Side chains at the interface of a minibinder and a helix-turn-helix regulator

A histidine, set among leucines on one of the target's helices, marked the site we were looking at. The target was a helix-turn-helix transcriptional regulator, and its partner was a 64-residue minibinder with two helices. Every structure here, and every gain, loss or tie, was a computed estimate and not a measurement.

The target's sequence was: MEKFNDCFTLDNKEPGNVLREACPAREVLEVLVSKWTLLIIHALSDGASRPGDLRRKIQGISEKVLSQNLKELESRNLVTRTVFREVPPKVEYALTELGTSLWQAANELNRWVEQNCHFLIKDTDPSM

The binder started as: SKSMAEIMDKAWEDAKELAREERELVRREEGGEELSEEERTLKLILGRSASFLLTLVMLWRANN

Here is the predicted structure of the unmutated complex.
Amino acid sequence: MEKFNDCFTLDNKEPGNVLREACPAREVLEVLVSKWTLLIIHALSDGASRPGDLRRKIQGISEKVLSQNLKELESRNLVTRTVFREVPPKVEYALTELGTSLWQAANELNRWVEQNCHFLIKDTDPSM
Amino acid sequence: SKSMAEIMDKAWEDAKELAREERELVRREEGGEELSEEERTLKLILGRSASFLLTLVMLWRANN
């Protein structure tokens, strides 16, 4: 977590020095390429959801796995947890600004691939 | 070692699993079945998640 922030905060204003604009670490990429991360991010894209609603949207996820992943995403500032004073208490999760930007980046990447899939396929005639 | 290659191998397997689940829902719709609202939502998030994982794996393999 801190190492990722350090990579993005590195800035060299002097000419002739090597400037690193991004330094993705294995730990960060592991989070980003996790199916549970992506499923939760997408499930929250249309608004805040209670854990029970998330379990219904993400069929097949156990309560334990969902709770573990929500804690991880909260610790990385991708989601926020809000407790409402009700009987019983209501808990909702929502994307933070960072989580929303991740969701947007994922959509942009998918769109880019869709627009460029013919370039990414080997130079082979489809009729072959 | 096991770091990036293992991460991407798992992402590839996950992408295939998610895509298979989405294809089953698509097949049911194409067969005339009316999916529930929850099933339509699941189809959408499965597809978007599978596409993202596949894209990342393909880009990583092309550069490694």

That histidine was the target's H42. In the starting model, the binder's second helix ran past it, reaching from target Q59 at one end to target L109 and V113 at the other. The first helix lay along the target between R26 and L39. Each variant was made from, and compared with, the best binder so far, which I'll call the parent sequence.

1. We began with L46M, in the binder's second helix, where the leucine only grazed target L39. For this variant, we'd expect binding on par with the parent's. The methionine grazed L39 too, while binder I45 lost touch with target A43. A flexible hydrophobic side chain of similar size apparently did much the same job, and the parent sequence stayed as it was.

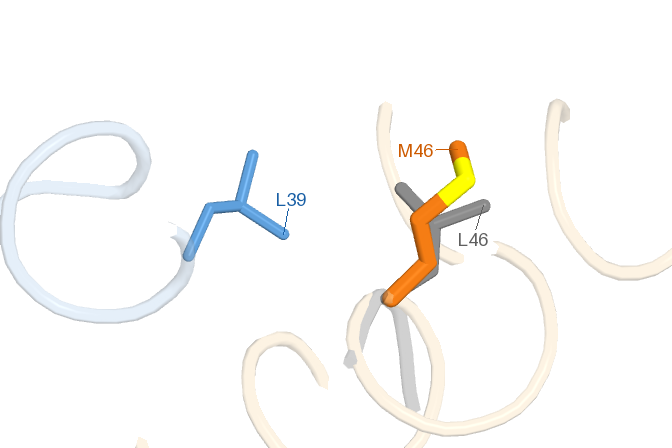
L46M is shown beside target L39, with the old side chain in gray, the new one in orange and the target in blue, as in all the close-ups. Dashes in these pictures mark polar contacts in a single prediction; the text counts only contacts that most of the models share.

2. Next came E17R and R48P. Binder E17, in the first helix, had formed a salt bridge with target K35. Binder R48, in the second, had rested on target H42 and made a backbone hydrogen bond with target N110. With these substitutions, the predicted association deteriorated. The variant could not be placed reliably, so we had only chemistry to go on: arginine would put a positive charge near a lysine, and proline tends to break a helix. Either could have been responsible.

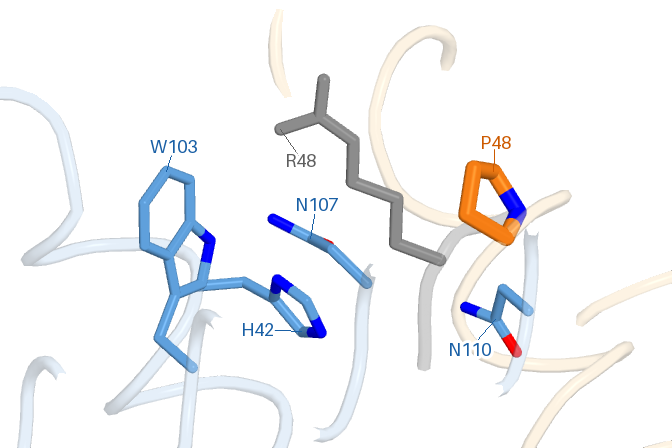
R48P is shown with the variant laid onto the parent's pose, near target H42, W103, N107 and N110.

3. R48F and L53F put two aromatic rings into the second helix. R48 had engaged target H42 and N110, and L53 had nestled against target V33, K35 and L38. The prediction was that, should both be made, recognition of the target would deteriorate. No dependable arrangement of the complex emerged. Losing the arginine or crowding the leucine's place might each have explained it.

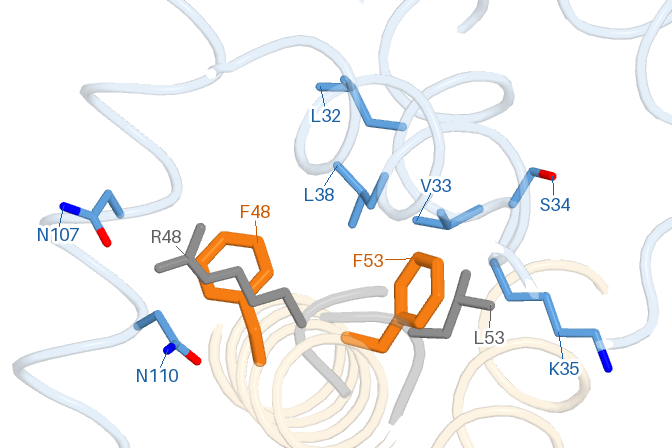
R48F and L53F are shown among target residues including V33, K35, L38 and N110.

4. In the first helix we had M8A and D14L. M8 had brushed target L29, and D14 had leaned on target K35. The computed verdict was that the pair seemed not to matter for binding. A8 had no lasting contact, and L14 met target S34 and K35. Binder K2 and K10 picked up hydrogen bonds to target E30 and V33, respectively, while binder L53 let go of target K35 and binder L56 of target L109. Gains and losses may have cancelled, and neither substitution was kept.

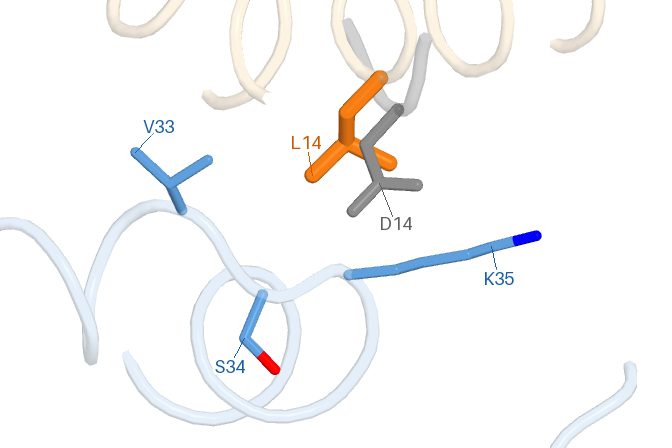
D14L is shown with target V33, S34 and K35.

5. E17V came together with F52Y. E17 had paired with target K35, while F52 had sat among target L38, A106 and L109, with a backbone hydrogen bond to N110. Relative to the parent sequence, the variant was predicted to disfavor complex formation. Its position on the target was uncertain. Valine could not keep the salt bridge, and tyrosine would bring a hydroxyl into hydrophobic surroundings, so both were plausible causes.

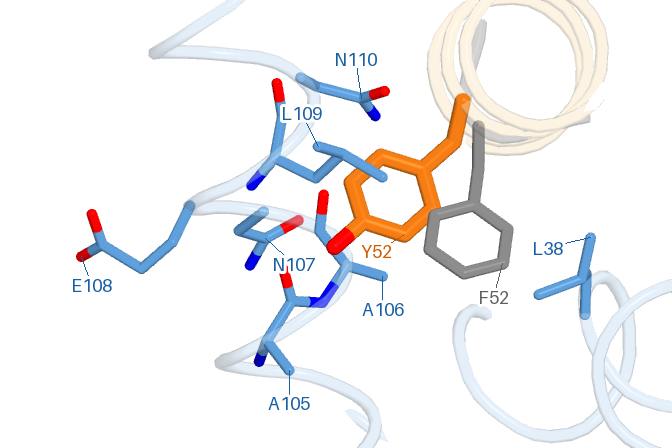
F52Y is shown with the variant laid onto the parent's pose, near target L38, A106, L109 and N110.

6. L46Y, on its own, replaced the leucine that skimmed target L39. For predicted binding, this substitution was harmful. There was no trustworthy structure to inspect, but since methionine had been tolerated here, the broad, rigid ring may simply have lacked room.

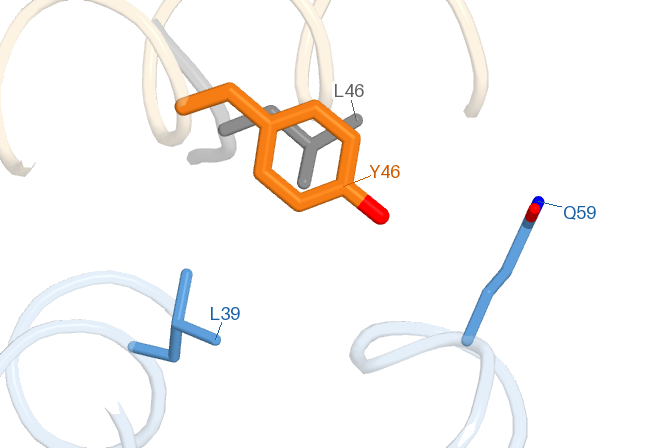
L46Y is shown with target L39 and Q59.

7. S49N altered a serine in the middle of the second helix, in faint contact with target L38, L39 and H42. For this variant, we'd expect weaker binding than the parent's. The modelling did not settle on a bound arrangement. Perhaps the serine faced a space too tight for asparagine, in which case its light contacts had not meant spare room.

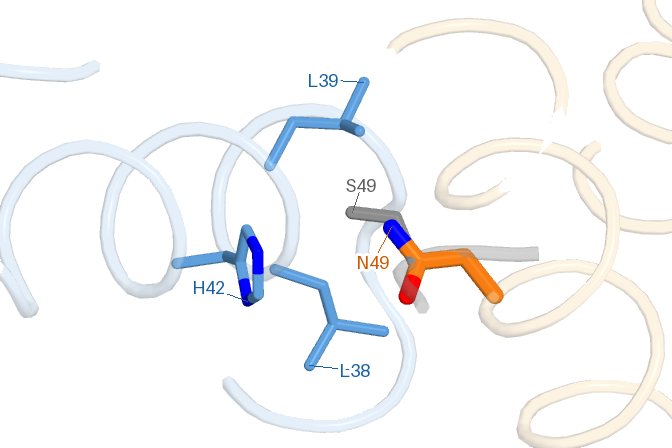
S49N is shown with target L38, L39 and H42.

8. Still on the starting sequence, we came to L42F, early in the second helix, where the leucine had lain against target Q59. With this substitution, the modelled association improved greatly. The phenylalanine kept Q59 and also reached target I58, so the likely benefit was more hydrophobic surface buried under the larger ring. This variant became the parent sequence.

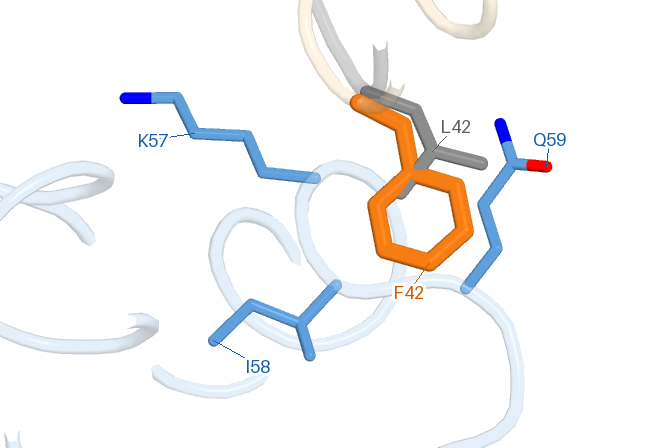
L42F is shown with target K57, I58 and Q59.

9. I45V and R48S changed two binder residues that flanked target H42. I45 had also touched target L39, and R48 had its backbone hydrogen bond with target N110. Were both made, recognition was expected to deteriorate sharply. The new contacts could not be assigned with confidence. Both side chains became shorter and may have left the histidine less well covered, though we could not divide the blame.

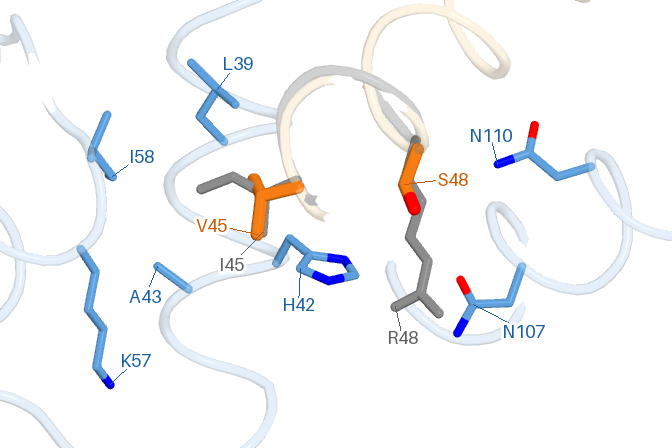
I45V and R48S are shown among target residues including L39, H42, A43 and N110.

10. Farther along the second helix were T55S and L56I. T55 had contacted target L109 and V113, and L56 had contacted L109. The computed verdict was that they seemed to help binding. S55 kept the threonine's partners, I56 added target V33, and binder S49 settled against target L38. Isoleucine's different branching may have suited this hydrophobic patch, but neither substitution was tested alone. Both joined F42 in the parent sequence.

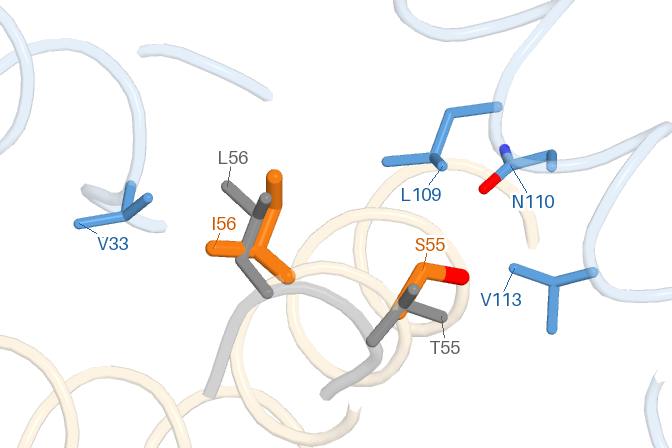
T55S and L56I are shown with target V33, L109, N110 and V113.

11. Then came F42L with R48N. F42 had covered target I58 and Q59, and R48 had met target H42 and N110. Relative to the parent sequence, the pair was predicted to strongly disfavor complex formation. L42 retained only Q59, whereas N48 kept both the histidine contact and the backbone hydrogen bond. The visible loss was therefore at I58, although a shorter, uncharged residue at binder position 48 could also have cost something.

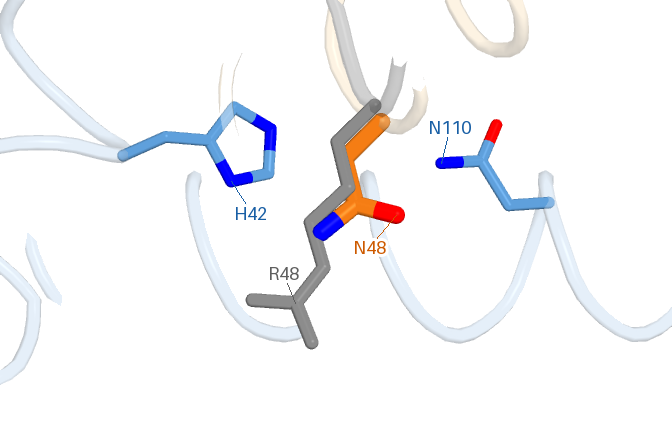
R48N is shown with target H42 and N110.

12. I45V was next paired with S49D. I45 had fitted against target L39, H42 and A43, and S49 against target L38. For computed binding, the combination was very harmful, and it yielded no reliable pose. Valine would trim the hydrophobic contact, and aspartate would put a charge beside leucines, where shedding its water is costly. Either or both may have mattered.

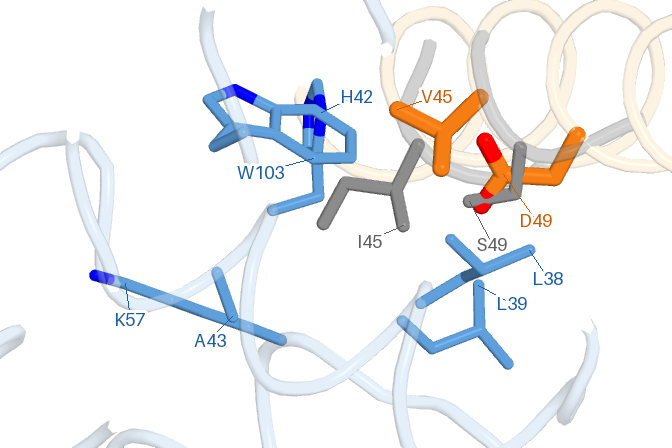
I45V and S49D are shown among target residues including L38, L39, H42 and A43.

13. F42L alone removed the ring that lay over target I58 and Q59. For this variant, we'd expect binding to be weaker than the parent's. The leucine again lost I58, and a new backbone hydrogen bond between binder K2 and target R26 apparently did not compensate. The drop was smaller than in variant 11, which suggested that R48N had carried a cost of its own, one its contacts did not explain.

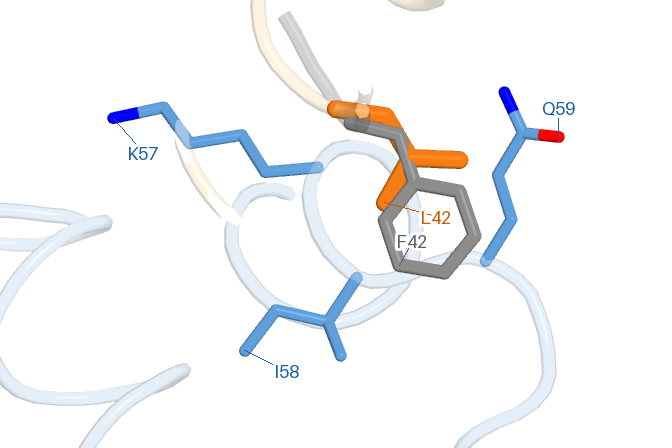
F42L is shown with target K57, I58 and Q59.

14. S1Y and E38Q lay at the edges of the interface. S1, at the binder's N-terminus, had just reached target R26, and E38, in the second helix, had rested on target R56. With these substitutions, the predicted association seemed to hold. Y1 found no steady partner, and Q38 stayed against R56, presumably because glutamine has nearly the shape of glutamate. Neither was carried forward.

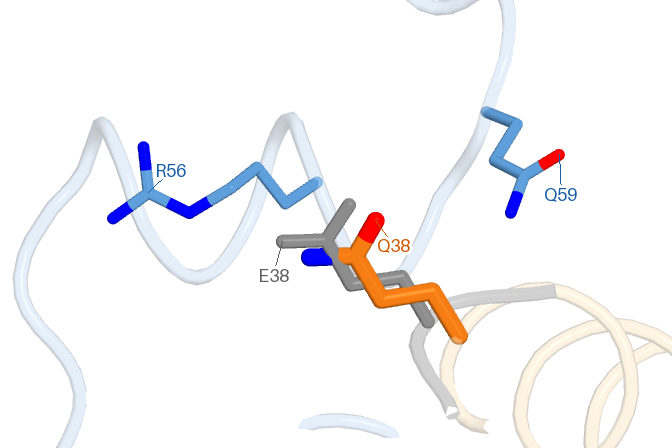
E38Q is shown with target R56 and Q59.

15. E38K and E39I replaced neighbouring binder glutamates, the first against target R56 and the second in glancing contact with target Q59. Were both made, recognition was predicted to continue about unaltered. K38 sat close to the like charge of R56, and I39 made no persistent contact. This edge was perhaps exposed enough for water to soften the repulsion. The parent sequence was unchanged.

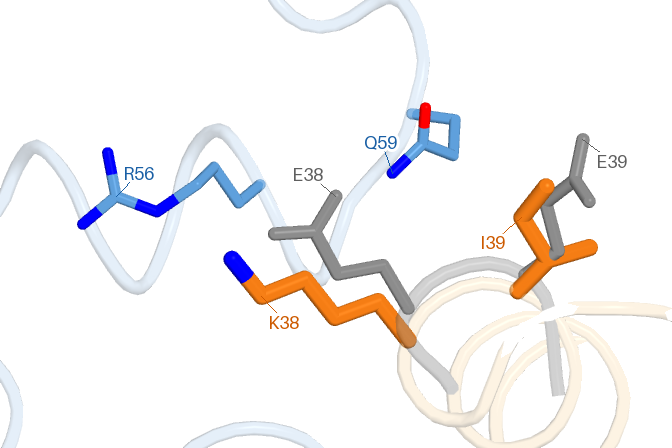
E38K and E39I are shown with target R56 and Q59.

16. K2R and L46R brought in two arginines. K2, in the binder's opening loop, had a salt bridge with target E30, and L46 still only grazed target L39. For modelled binding, the pair was severely harmful. Yet R2 kept the bridge, and R46 pressed on L39 and hydrogen-bonded to the backbone of target I58 and Q59. Binder T41, S55 and L59 gained contacts too. In exchange, binder R48 lost its hydrogen bond with target N110, and binder S49 and L53 parted from target L38 and K35, respectively. One reading was that the long, charged side chain at position 46 displaced the middle of the helix, though K2R could not be excluded.

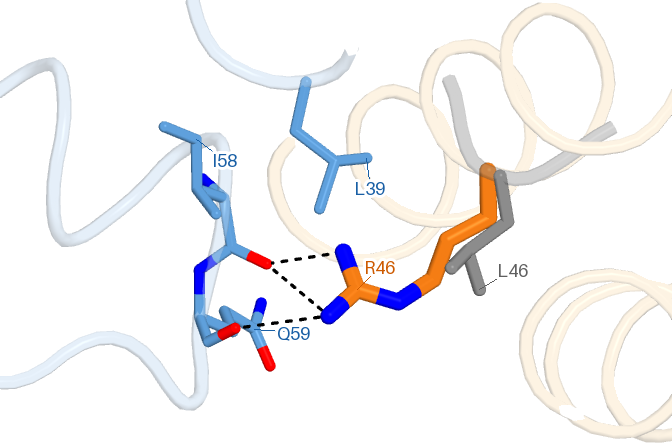
L46R is shown with target L39, I58 and Q59.

17. L44R and L46A replaced two second-helix leucines. L44 had no regular partner on the target, and L46 had its slight contact with target L39. Relative to the parent sequence, the variant was predicted to favor complex formation. R44 formed a salt bridge with target D46, and A46 still skimmed L39. Binder T41 reached target K57, and binder M58 reached target I121. The new charge pair, a closer fit allowed by alanine, or both could have helped. The two substitutions entered the parent sequence together.

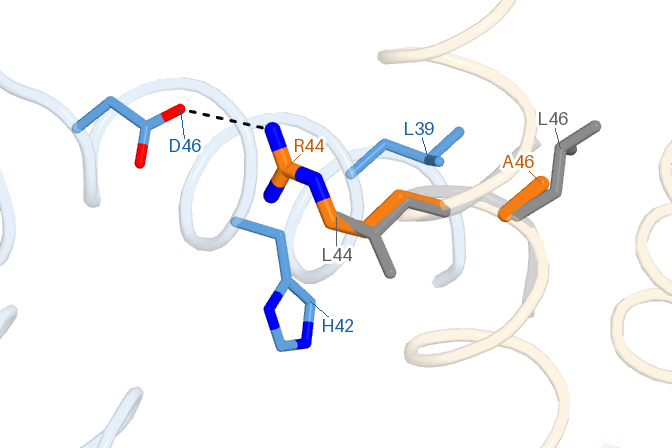
L44R and L46A are shown with target L39, H42 and D46.

18. E38W was combined with F42L. In this parent, E38 had a salt bridge with target R56, and F42 spanned target K57, I58 and Q59. For predicted binding, the substitutions were very harmful. W38 spread over target D53, R56 and K57 but gave up the bridge, and L42 held only Q59. Losing the phenylalanine probably contributed, as it had in variant 13. The tryptophan did not rescue it, and its own effect remained unclear.

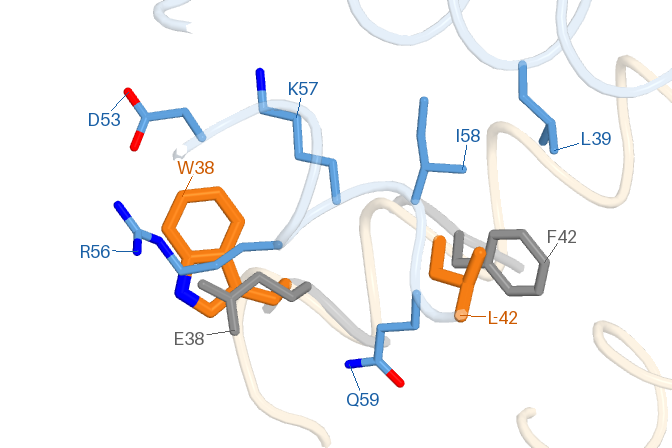
E38W and F42L are shown among target residues including D53, R56, K57, I58 and Q59.

19. S49L replaced the serine that now rested against target L39. For this variant, we'd expect much weaker binding than the parent's. The leucine touched both target L38 and L39, and binder A11, D14 and F52 gained contacts. However, binder R44 lost its bridge to target D46, and binder L18 and T41 came away from target L39 and K57, respectively. As with asparagine and perhaps aspartate, size was the likely problem: even a hydrophobic residue facing leucines could wedge the surfaces apart.

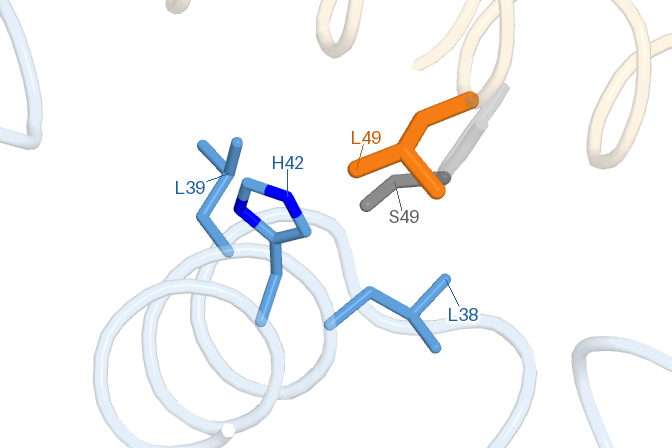
S49L is shown with target L38, L39 and H42.

The best design overall was variant 17, which carried L42F, L44R, L46A, T55S and L56I. It was predicted to bind far better than the starting sequence, and its interface was modelled with confidence.

Its sequence was: SKSMAEIMDKAWEDAKELAREERELVRREEGGEELSEEERTFKRIAGRSASFLLSIVMLWRANN

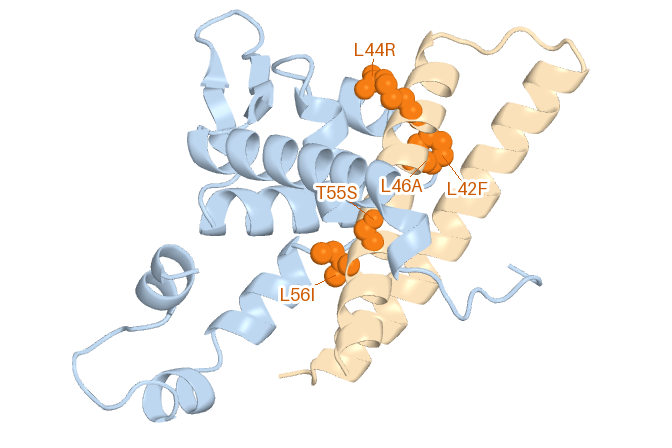
The whole final complex is shown with the target in pale blue, the binder in pale orange and the side chains that differ from the start as orange spheres.

So what did this target want from a binder? The predictions favored a largely hydrophobic face on the second helix. The clearest preference was for phenylalanine over leucine at binder position 42, against target K57, I58 and Q59. Binder I45 and R48 flanked target H42, and every variant that altered either fared worse, though always with a second substitution present. Binder F52, L53 and I56 covered the patch formed by target V33, L38, A106 and L109, with S55 and I56 favored as a pair. Around that core, binder E17, E38 and R44 met opposite charges at target K35, R56 and D46, although the charge at position 38 seemed dispensable when it was varied.

The predictions also favored small side chains facing target L39: serine at binder position 49 and, together with R44, alanine at position 46. They argued against enlarging position 49 and against tyrosine at 46. Less directly, they argued against arginine at 46, proline within the helix, and bulkier residues at 52 and 53. Added contacts were a poor bargain in these models when they seemed to push the rest of the second helix out of place.